# Mutating an antibody Fv against a bacterial mobilization protein

The target is a mobilization protein from Gammaproteobacteria, or possibly one domain of it: MLISSFHERQTRNNEKIKQLLNFLKEETYSDFKTLMLLFGFRDHKSLYSLLAKTERMGLIQKHVLESRTMKISLWGITSDGWRWC

The starting antibody Fv is: VH: EVQLQESGPSLVKPSQTLSLTCSVTGDSITGKYWSWIRKFPGNKLEYMGYIFSGGGTYYHPSLKSRISITRDTSKNQHYLQLSSVTTEDTATYYCANLGRGYWGEGTLVTVSA VL: DIVLTQSPATLSVTPGDSVSLSCRASQSISKSLHWYQQKSHESPRLLIKYADYLMSGIPSRFSGSGSGTDFTLSINSVETEDFGMYFCQQSFQLPPTFGGGTKLEIK

Co-folded model of the target and the binder:
């Protein structure tokens, strides 16, 4: 039970990382709002957790940019992320 | 299958506003980033800005007082406006999705009295 | 802004020659460097993403290499349809910037 359940969670996590990276390979950058819509997460914690893990793996990078009147956070794929999937 | 096409006036007088339309076929503009780039005489390319899926924009700092990028998702179009043009704004204007490497054919806009 | 410097500005070759085009970045951009071809009166055509990934439909005689600040586009045995402009583009940081281009022309 524990080994099977752990393996199933790891498989689901890897699939979400692939989904994130495949999207960013097409768009190069994306904002939090767009990524929430892409994944259909019910709460922000799930997406923050995915982004944080993927960034710790070196596969994406957060960019903070100033738009005309505000700061915008964008997540971009790295060269390691491009090659990961 | 995805095609981008720029349209608008080819001649604009100094001090007027340059207005261009990018029409996208073969894909929806929703959920995608759309850029405007221009190529000056002498082949220098300049990134102007983009509009992203949430409707926010990024503008190159050198243009931010004069540029506006907007969209109409029901028409699958996005738009460039560049105000107070001078002859230095004469260029071929492209719309593009740089992530996918899709570019329009480009449209030459000449600013002349 | 990250400046990309391409050299040479013009490269004159005979079909069948092998050539290398250089793109140098003003700071490290890892492998976030992309190559385009643009022929007269055509849209730019994406050849290579992330330094060395050959796009689908691009002939295998094209290849890319490099990381950090120095990048190379190589064409093994140039064909007549390869003549035109080549430029690099970085996506490491905003704004994206472009090289000044290398014109590949027949000798």
């Amino acid at each position: 039970m524990l080994i099977s359940s752990f393996h199933e969670r790891q498989t689901r996590n890897n699939e979400k990382i692939k989904q994130l990276l495949n999207f960013l390979k097409e768009e190069t950058y994306s904002d939090f709002k767009t990524l929430m819509l892409l994944f259909g997460f019910r709460d922000h914690k799930s997406l923050y957790s995915l982004l944080a893990k993927t960034e710790r793996m070196g596969l994406i990078q957060k960019h903070v940019l100033e738009s005309r009147t505000m700061k915008i956070s964008l997540w971009g794929i790295t060269s390691d992320g491009w090659r990961w999937c | 299958e995805v095609q981008l096409q720029e349209s608008g006036p080819s001649l604009v007088k100094p001090s007027q506003t340059l207005s261009l339309t990018c029409s996208v076929t073969g894909d929806s503009i929703t959920g995608k980033y759309w850029s405007w780039i221009r190529k000056f005489p002498g082949n220098k390319l300049e990134y102007m800005g983009y509009i992203f899926s949430g409707g926010g924009t990024y503008y190159h700092p050198s243009l931010k007082s004069r540029i506006s990028i907007t969209r109409d998702t029901s028409k699958n179009q996005h738009y460039l406006q560049l105000s107070s043009v001078t002859t230095e704004d004469t260029a071929t204007y492209y719309c593009a999705n740089l992530g996918r490497g899709y570019w329009g054919e480009g449209t030459l806009v000449t600013v002349s009295a | 802004d990250i400046v990309l410097t391409q050299s040479p500005a013009t490269l004159s070759v005979t079909p069948g020659d092998s050539v290398s085009l250089s793109c140098r970045a003003s700071q490290s951009i890892s492998k976030s460097l992309h190559w385009y071809q643009q022929k007269s009166h055509e849209s730019p055509r994406l050849l290579i993403k992330y330094a060395d990934y050959l796009m689908s439909g691009i002939p295998s005689r094209f290849s890319g290499s490099g990381s950090g600040t120095d990048f190379t586009l190589s064409i093994n045995s140039v064909e007549t349809e390869d003549f035109g402009m080549y430029f690099c583009q970085q996506s490491f940081q905003l704004p994206p910037t472009f090289g000044g281009g290398t014109k590949l022309e027949i000798k």

The target site includes acidic E26 and E27, hydrophobic Y29, L65 and L74, and helical stretches bearing T34, L37, L38, S79, W82 and R83. Numbering runs sequentially along each chain, and antibody residues are marked heavy-chain or light-chain.

All structures and outcomes here are computer predictions; none is an experimental measurement. Each candidate is built from and compared with the parent sequence, meaning the best design so far.

## Heavy-chain G99D

Heavy-chain G99, in CDR-H3, grazes target K25, E26 and T28. What happens with aspartate here?

The result is a large predicted loss, so the parent sequence stands. No reliable pose emerges, but the added side chain may crowd the loop and repel target E26 and E27.

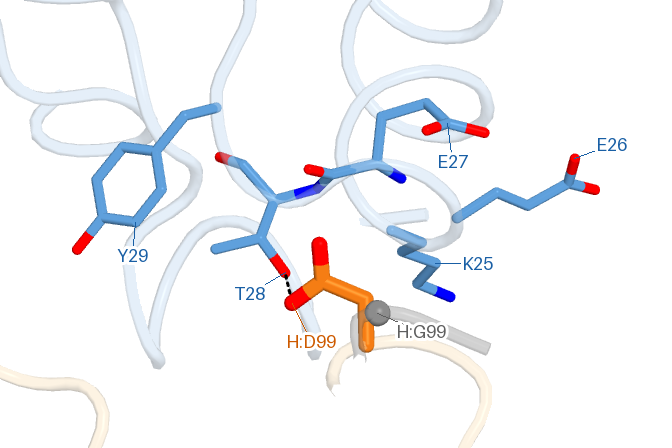
Heavy-chain G99D beside target K25 through Y29, with the old residue gray, the new one orange and target residues blue. These views use one predicted model apiece and draw its polar contacts as dashes; a bond that most other predictions lack is treated as absent in the text.

## Light-chain L94Y

Light-chain L94, in CDR-L3, rests against target Y29 and L65. How does tyrosine compare?

Predicted binding is essentially unchanged, and leucine stays. Tyrosine touches the same residues, while heavy-chain F52 trades target D31 for T34. The larger side chain apparently finds nothing more to grip.

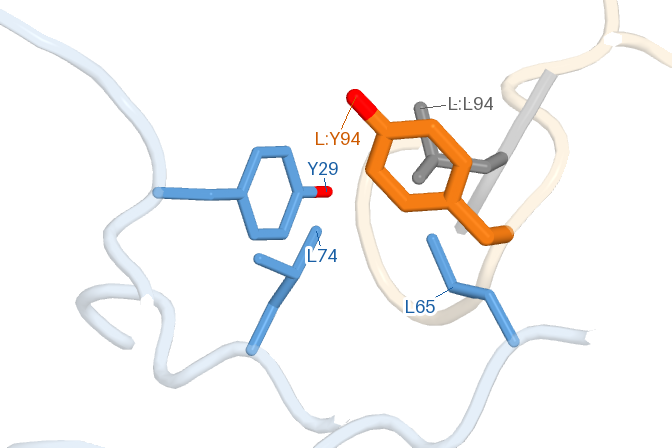
Light-chain L94Y with target Y29, L65 and L74.

## Light-chain D52G

In CDR-L2, light-chain D52 forms a salt bridge with target R83. What does a change to glycine do?

It is predicted to impair binding severely and is discarded. The complex cannot be modelled with confidence. Losing the charge pair is a likely cause, and glycine may also loosen the loop.

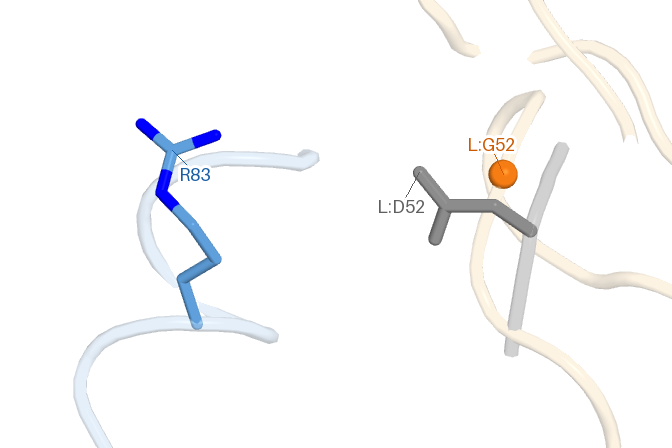
Light-chain D52G with target R83.

## Heavy-chain F52H

Heavy-chain F52, in CDR-H2, lies against target D31 and I72. Can histidine take its place?

This candidate is far less likely to bind, by the model, so phenylalanine remains. The pose is uncertain, but a smaller, more polar ring presumably packs less well here.

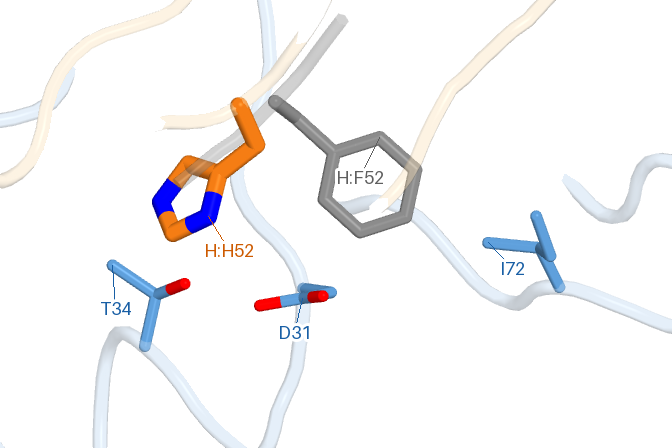
Heavy-chain F52H with target D31, T34 and I72.

## Heavy-chain R100Q

Heavy-chain R100, in CDR-H3, leans on target E26 and forms salt bridges with both E26 and E27. How does glutamine fare?

It brings a predicted loss and is not kept. No dependable structure results. Glutamine can hydrogen-bond, but this acidic pair probably calls for a positive charge.

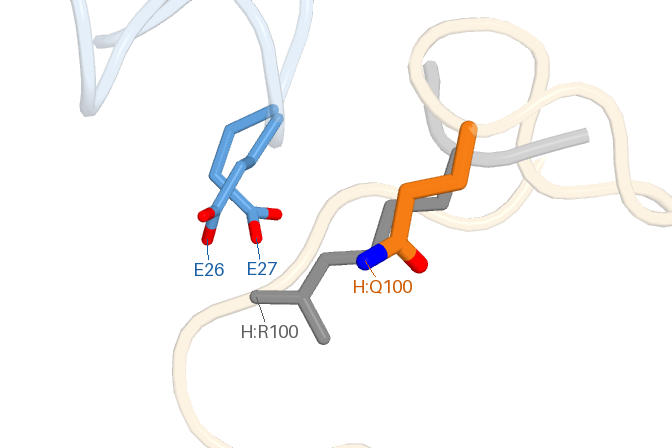
Heavy-chain R100Q with target E26 and E27.

## Light-chain D52K

Light-chain D52 pairs with target R83. What if lysine reverses its charge?

A large predicted loss follows, and aspartate stays. The model settles on no clear pose. Lysine may repel target R83, though the missing salt bridge alone could explain both this result and the glycine one.

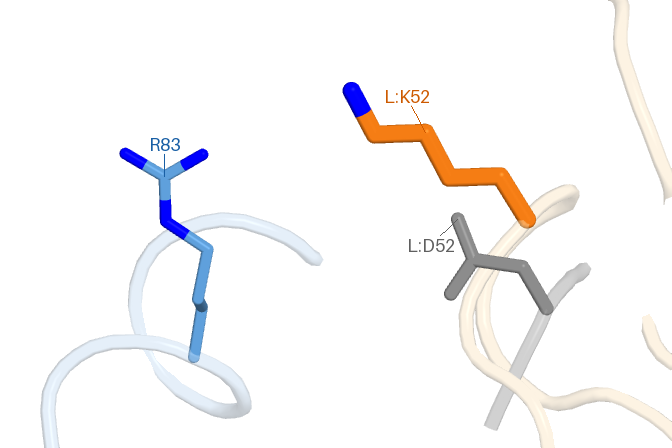
Light-chain D52K with target R83.

## Light-chain K31L

Light-chain K31, in CDR-L1, sits near target R83, another positive charge. What is the effect of neutral leucine?

The mutation is predicted to impair binding greatly and is dropped. There is no trustworthy pose, and the parent's contacts do not explain the loss. Neighboring like charges are not necessarily a defect.

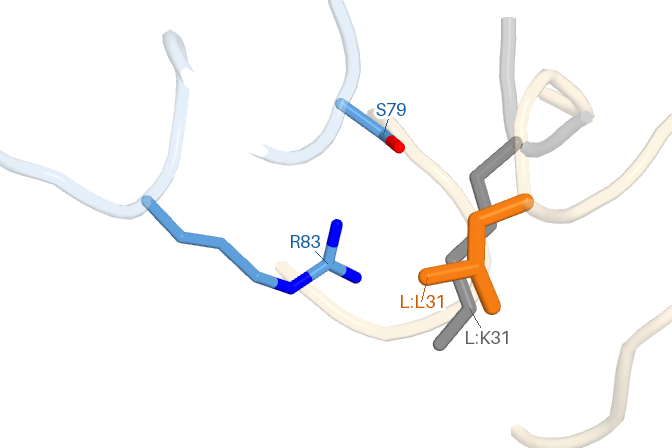
Light-chain K31L with target S79 and R83.

## Light-chain L94F

Light-chain L94 still contacts target Y29 and L65. What does phenylalanine do here?

It gives a large predicted gain, and this candidate becomes the parent sequence. The ring keeps both contacts and reaches target L74. Elsewhere, heavy-chain Y58 packs against target S67, and heavy-chain Y59 gains a backbone hydrogen bond with it.

Phenylalanine probably fills the hydrophobic patch more fully than leucine. Since tyrosine makes no difference, its hydroxyl may cancel the ring's advantage through bulk or the cost of burying a polar group.

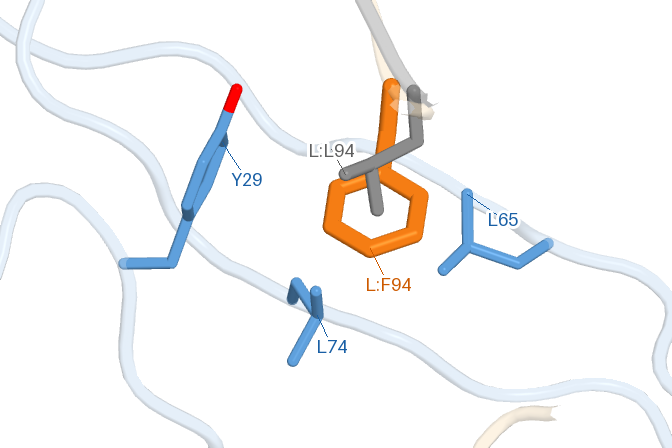
Light-chain L94F with target Y29, L65 and L74.

## Heavy-chain G99D and light-chain S32L

Heavy-chain G99 now skims target K25 through T28, and light-chain S32, in CDR-L1, brushes target S79. What happens when they become aspartate and leucine?

Binding is far less likely, by the model, and neither mutation is kept. No convincing pose appears. Aspartate alone harms the earlier parent and may be enough here too, leaving the leucine's effect unknown.

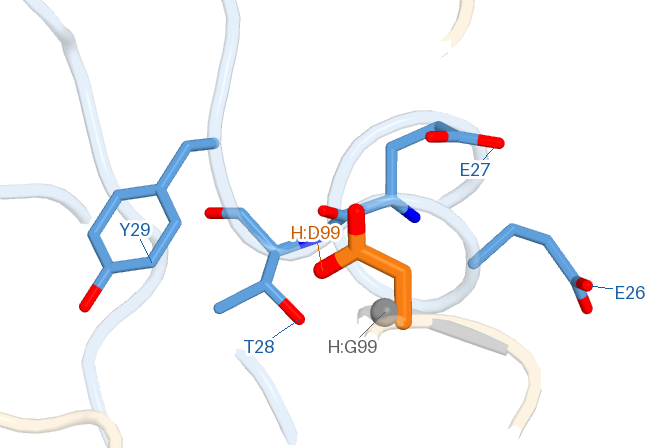
Heavy-chain G99D laid onto the parent's pose, with target E26, E27, T28 and Y29.

## Heavy-chain G31D and light-chain Y50T

Heavy-chain G31, in CDR-H1, has only glancing contact with target F23, T34 and L38. Light-chain Y50, in CDR-L2, packs against target S79 and W82 and has a backbone hydrogen bond with R83. How do aspartate and threonine perform in their respective places?

The pair produces a large predicted loss and is set aside. Threonine keeps those contacts and adds a hydrogen bond to target R83, while aspartate just reaches target F23 and E27. Heavy-chain Y58, Y59 and K64 lose their hold on target S67 and R68.

An acid near target E27 or the missing aromatic ring could be responsible; the two cannot be separated.

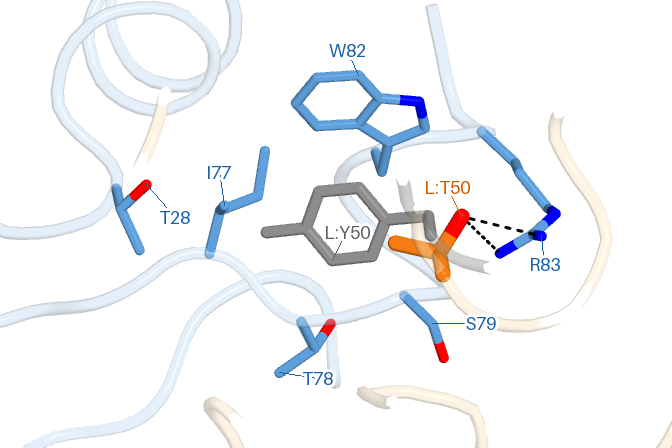
Light-chain Y50T with target residues including S79, W82 and R83.

## Light-chain Y53M

Light-chain Y53, in CDR-L2, lies against target W82. Does methionine suit this spot?

It is predicted to impair binding, so tyrosine stays. Methionine touches both target W82 and R83, but a flexible chain may match tryptophan's flat surface less well than a ring does.

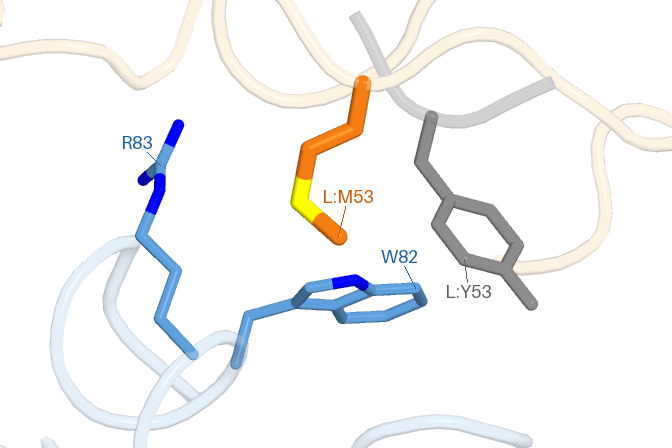
Light-chain Y53M with target W82 and R83.

## Heavy-chain Y33F and S53G

In the current parent, heavy-chain Y33, in CDR-H1, rests on target Y29, while heavy-chain S53, in CDR-H2, has no consistent partner. What follows when they become phenylalanine and glycine?

Together they are predicted to improve binding, and both enter the parent sequence. Heavy-chain F33 stays on target Y29 and gains a backbone hydrogen bond with E27. Heavy-chain G53 still has no lasting contact, but its neighbor F52 now reaches target Y29.

Trimming these side chains may let the loops settle closer, though neither mutation can be credited alone.

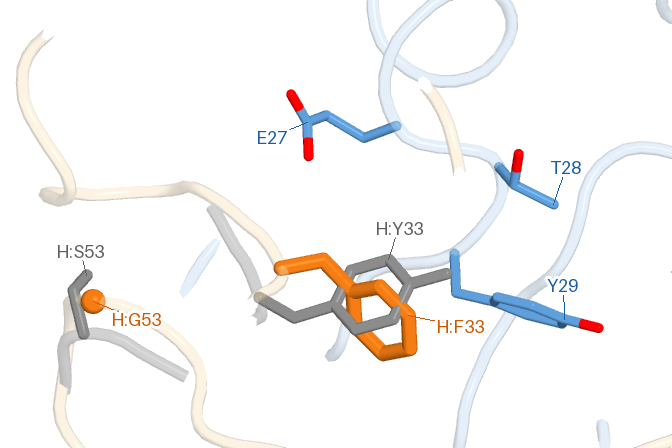
Heavy-chain Y33F and S53G with target E27, T28 and Y29.

## Heavy-chain K32G and F52Y

Heavy-chain K32, in CDR-H1, packs against target E27, and heavy-chain F52 now touches target Y29, S30, D31 and L74. What do glycine and tyrosine bring?

The candidate is less likely to bind, by the model, and the parent sequence is retained. Glycine makes a backbone hydrogen bond with target E27, and tyrosine exchanges packing for hydrogen bonds to target S30 and T34. Some contacts form elsewhere, but heavy-chain F33 and N97 lose hydrogen bonds to target E27, as does heavy-chain G54 to target K33.

Lost ring packing, less positive charge beside target E27, or both may be the cause.

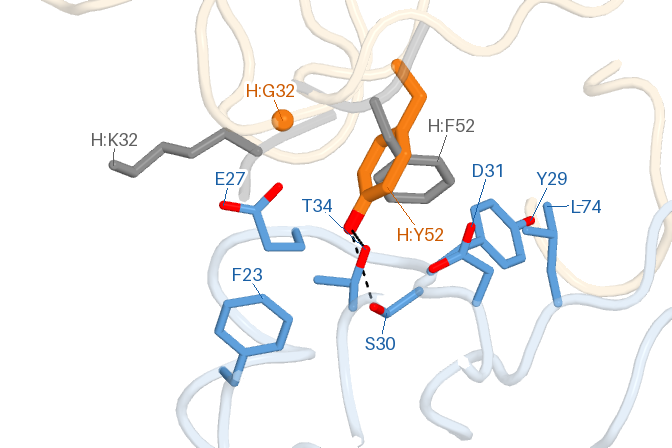
Heavy-chain K32G and F52Y with target residues including E27, Y29, S30 and T34.

## Heavy-chain G31M

Heavy-chain G31 only brushes target F23, T34 and L38. What happens with methionine?

This is a predicted gain, and the mutation joins the parent sequence. Methionine settles against target T34, L37 and L38. Covering that largely nonpolar helical surface appears to outweigh two lost contacts: heavy-chain F33's hydrogen bond with target E27 and heavy-chain F52's packing against target Y29.

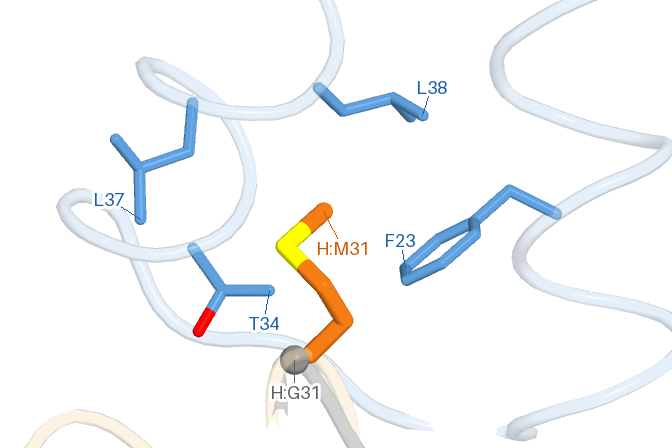
Heavy-chain G31M with target F23, T34, L37 and L38.

## Heavy-chain G54S

Heavy-chain G54, in CDR-H2, makes a backbone hydrogen bond with target K33. How does serine compare?

Predicted binding holds about level, so glycine remains. Serine keeps that bond, packs against target K33 and hydrogen-bonds to T34, and the two contacts lost with heavy-chain G31M return. These additions do not explain the flat result.

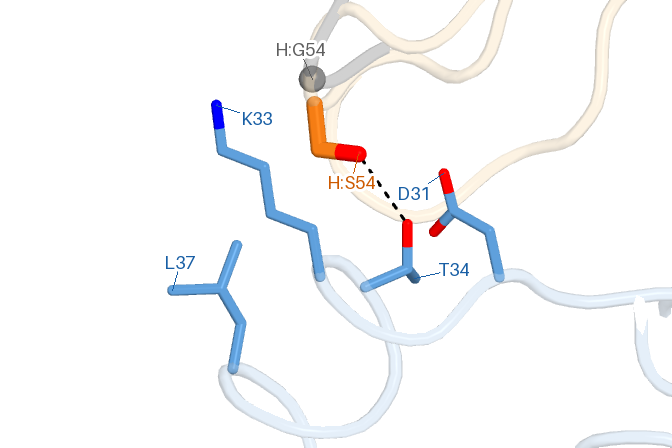
Heavy-chain G54S with target D31, K33, T34 and L37.

## The resulting design

The best design carries light-chain L94F and heavy-chain G31M, Y33F and S53G. Its interface is confidently modelled, and it shows a large predicted gain over the start.

Its sequence is: VH: EVQLQESGPSLVKPSQTLSLTCSVTGDSITMKFWSWIRKFPGNKLEYMGYIFGGGGTYYHPSLKSRISITRDTSKNQHYLQLSSVTTEDTATYYCANLGRGYWGEGTLVTVSA VL: DIVLTQSPATLSVTPGDSVSLSCRASQSISKSLHWYQQKSHESPRLLIKYADYLMSGIPSRFSGSGSGTDFTLSINSVETEDFGMYFCQQSFQFPPTFGGGTKLEIK

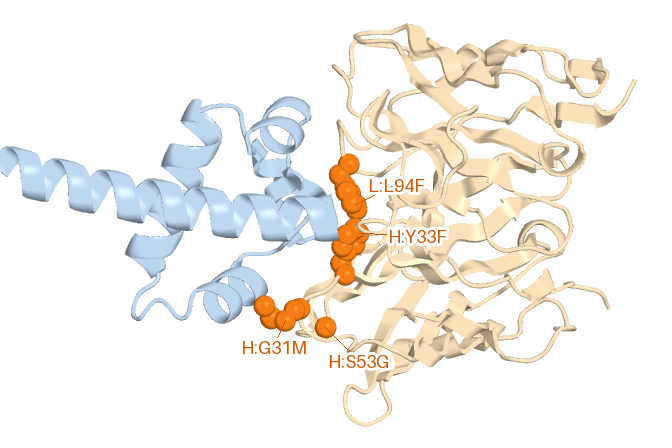
The whole final complex, with the target pale blue, the binder pale orange and side chains that differ from the start as orange spheres.

## What this target wants

The predictions favor nonpolar packing in two places: phenylalanine at light-chain 94 against target Y29, L65 and L74, and methionine at heavy-chain 31 against target T34, L37 and L38. They also favor keeping heavy-chain F52 and having light-chain Y53 on target W82. Heavy-chain F33 and G53 are supported as a pair.

Among charged residues, they favor heavy-chain R100 facing target E26 and E27. Light-chain K31 and D52 also appear worth keeping, although the latter's salt bridge to target R83 is absent from the final model.

The predictions argue against an acid at heavy-chain 99, a more polar ring at heavy-chain 52, and assuming that extra contacts alone make a better design.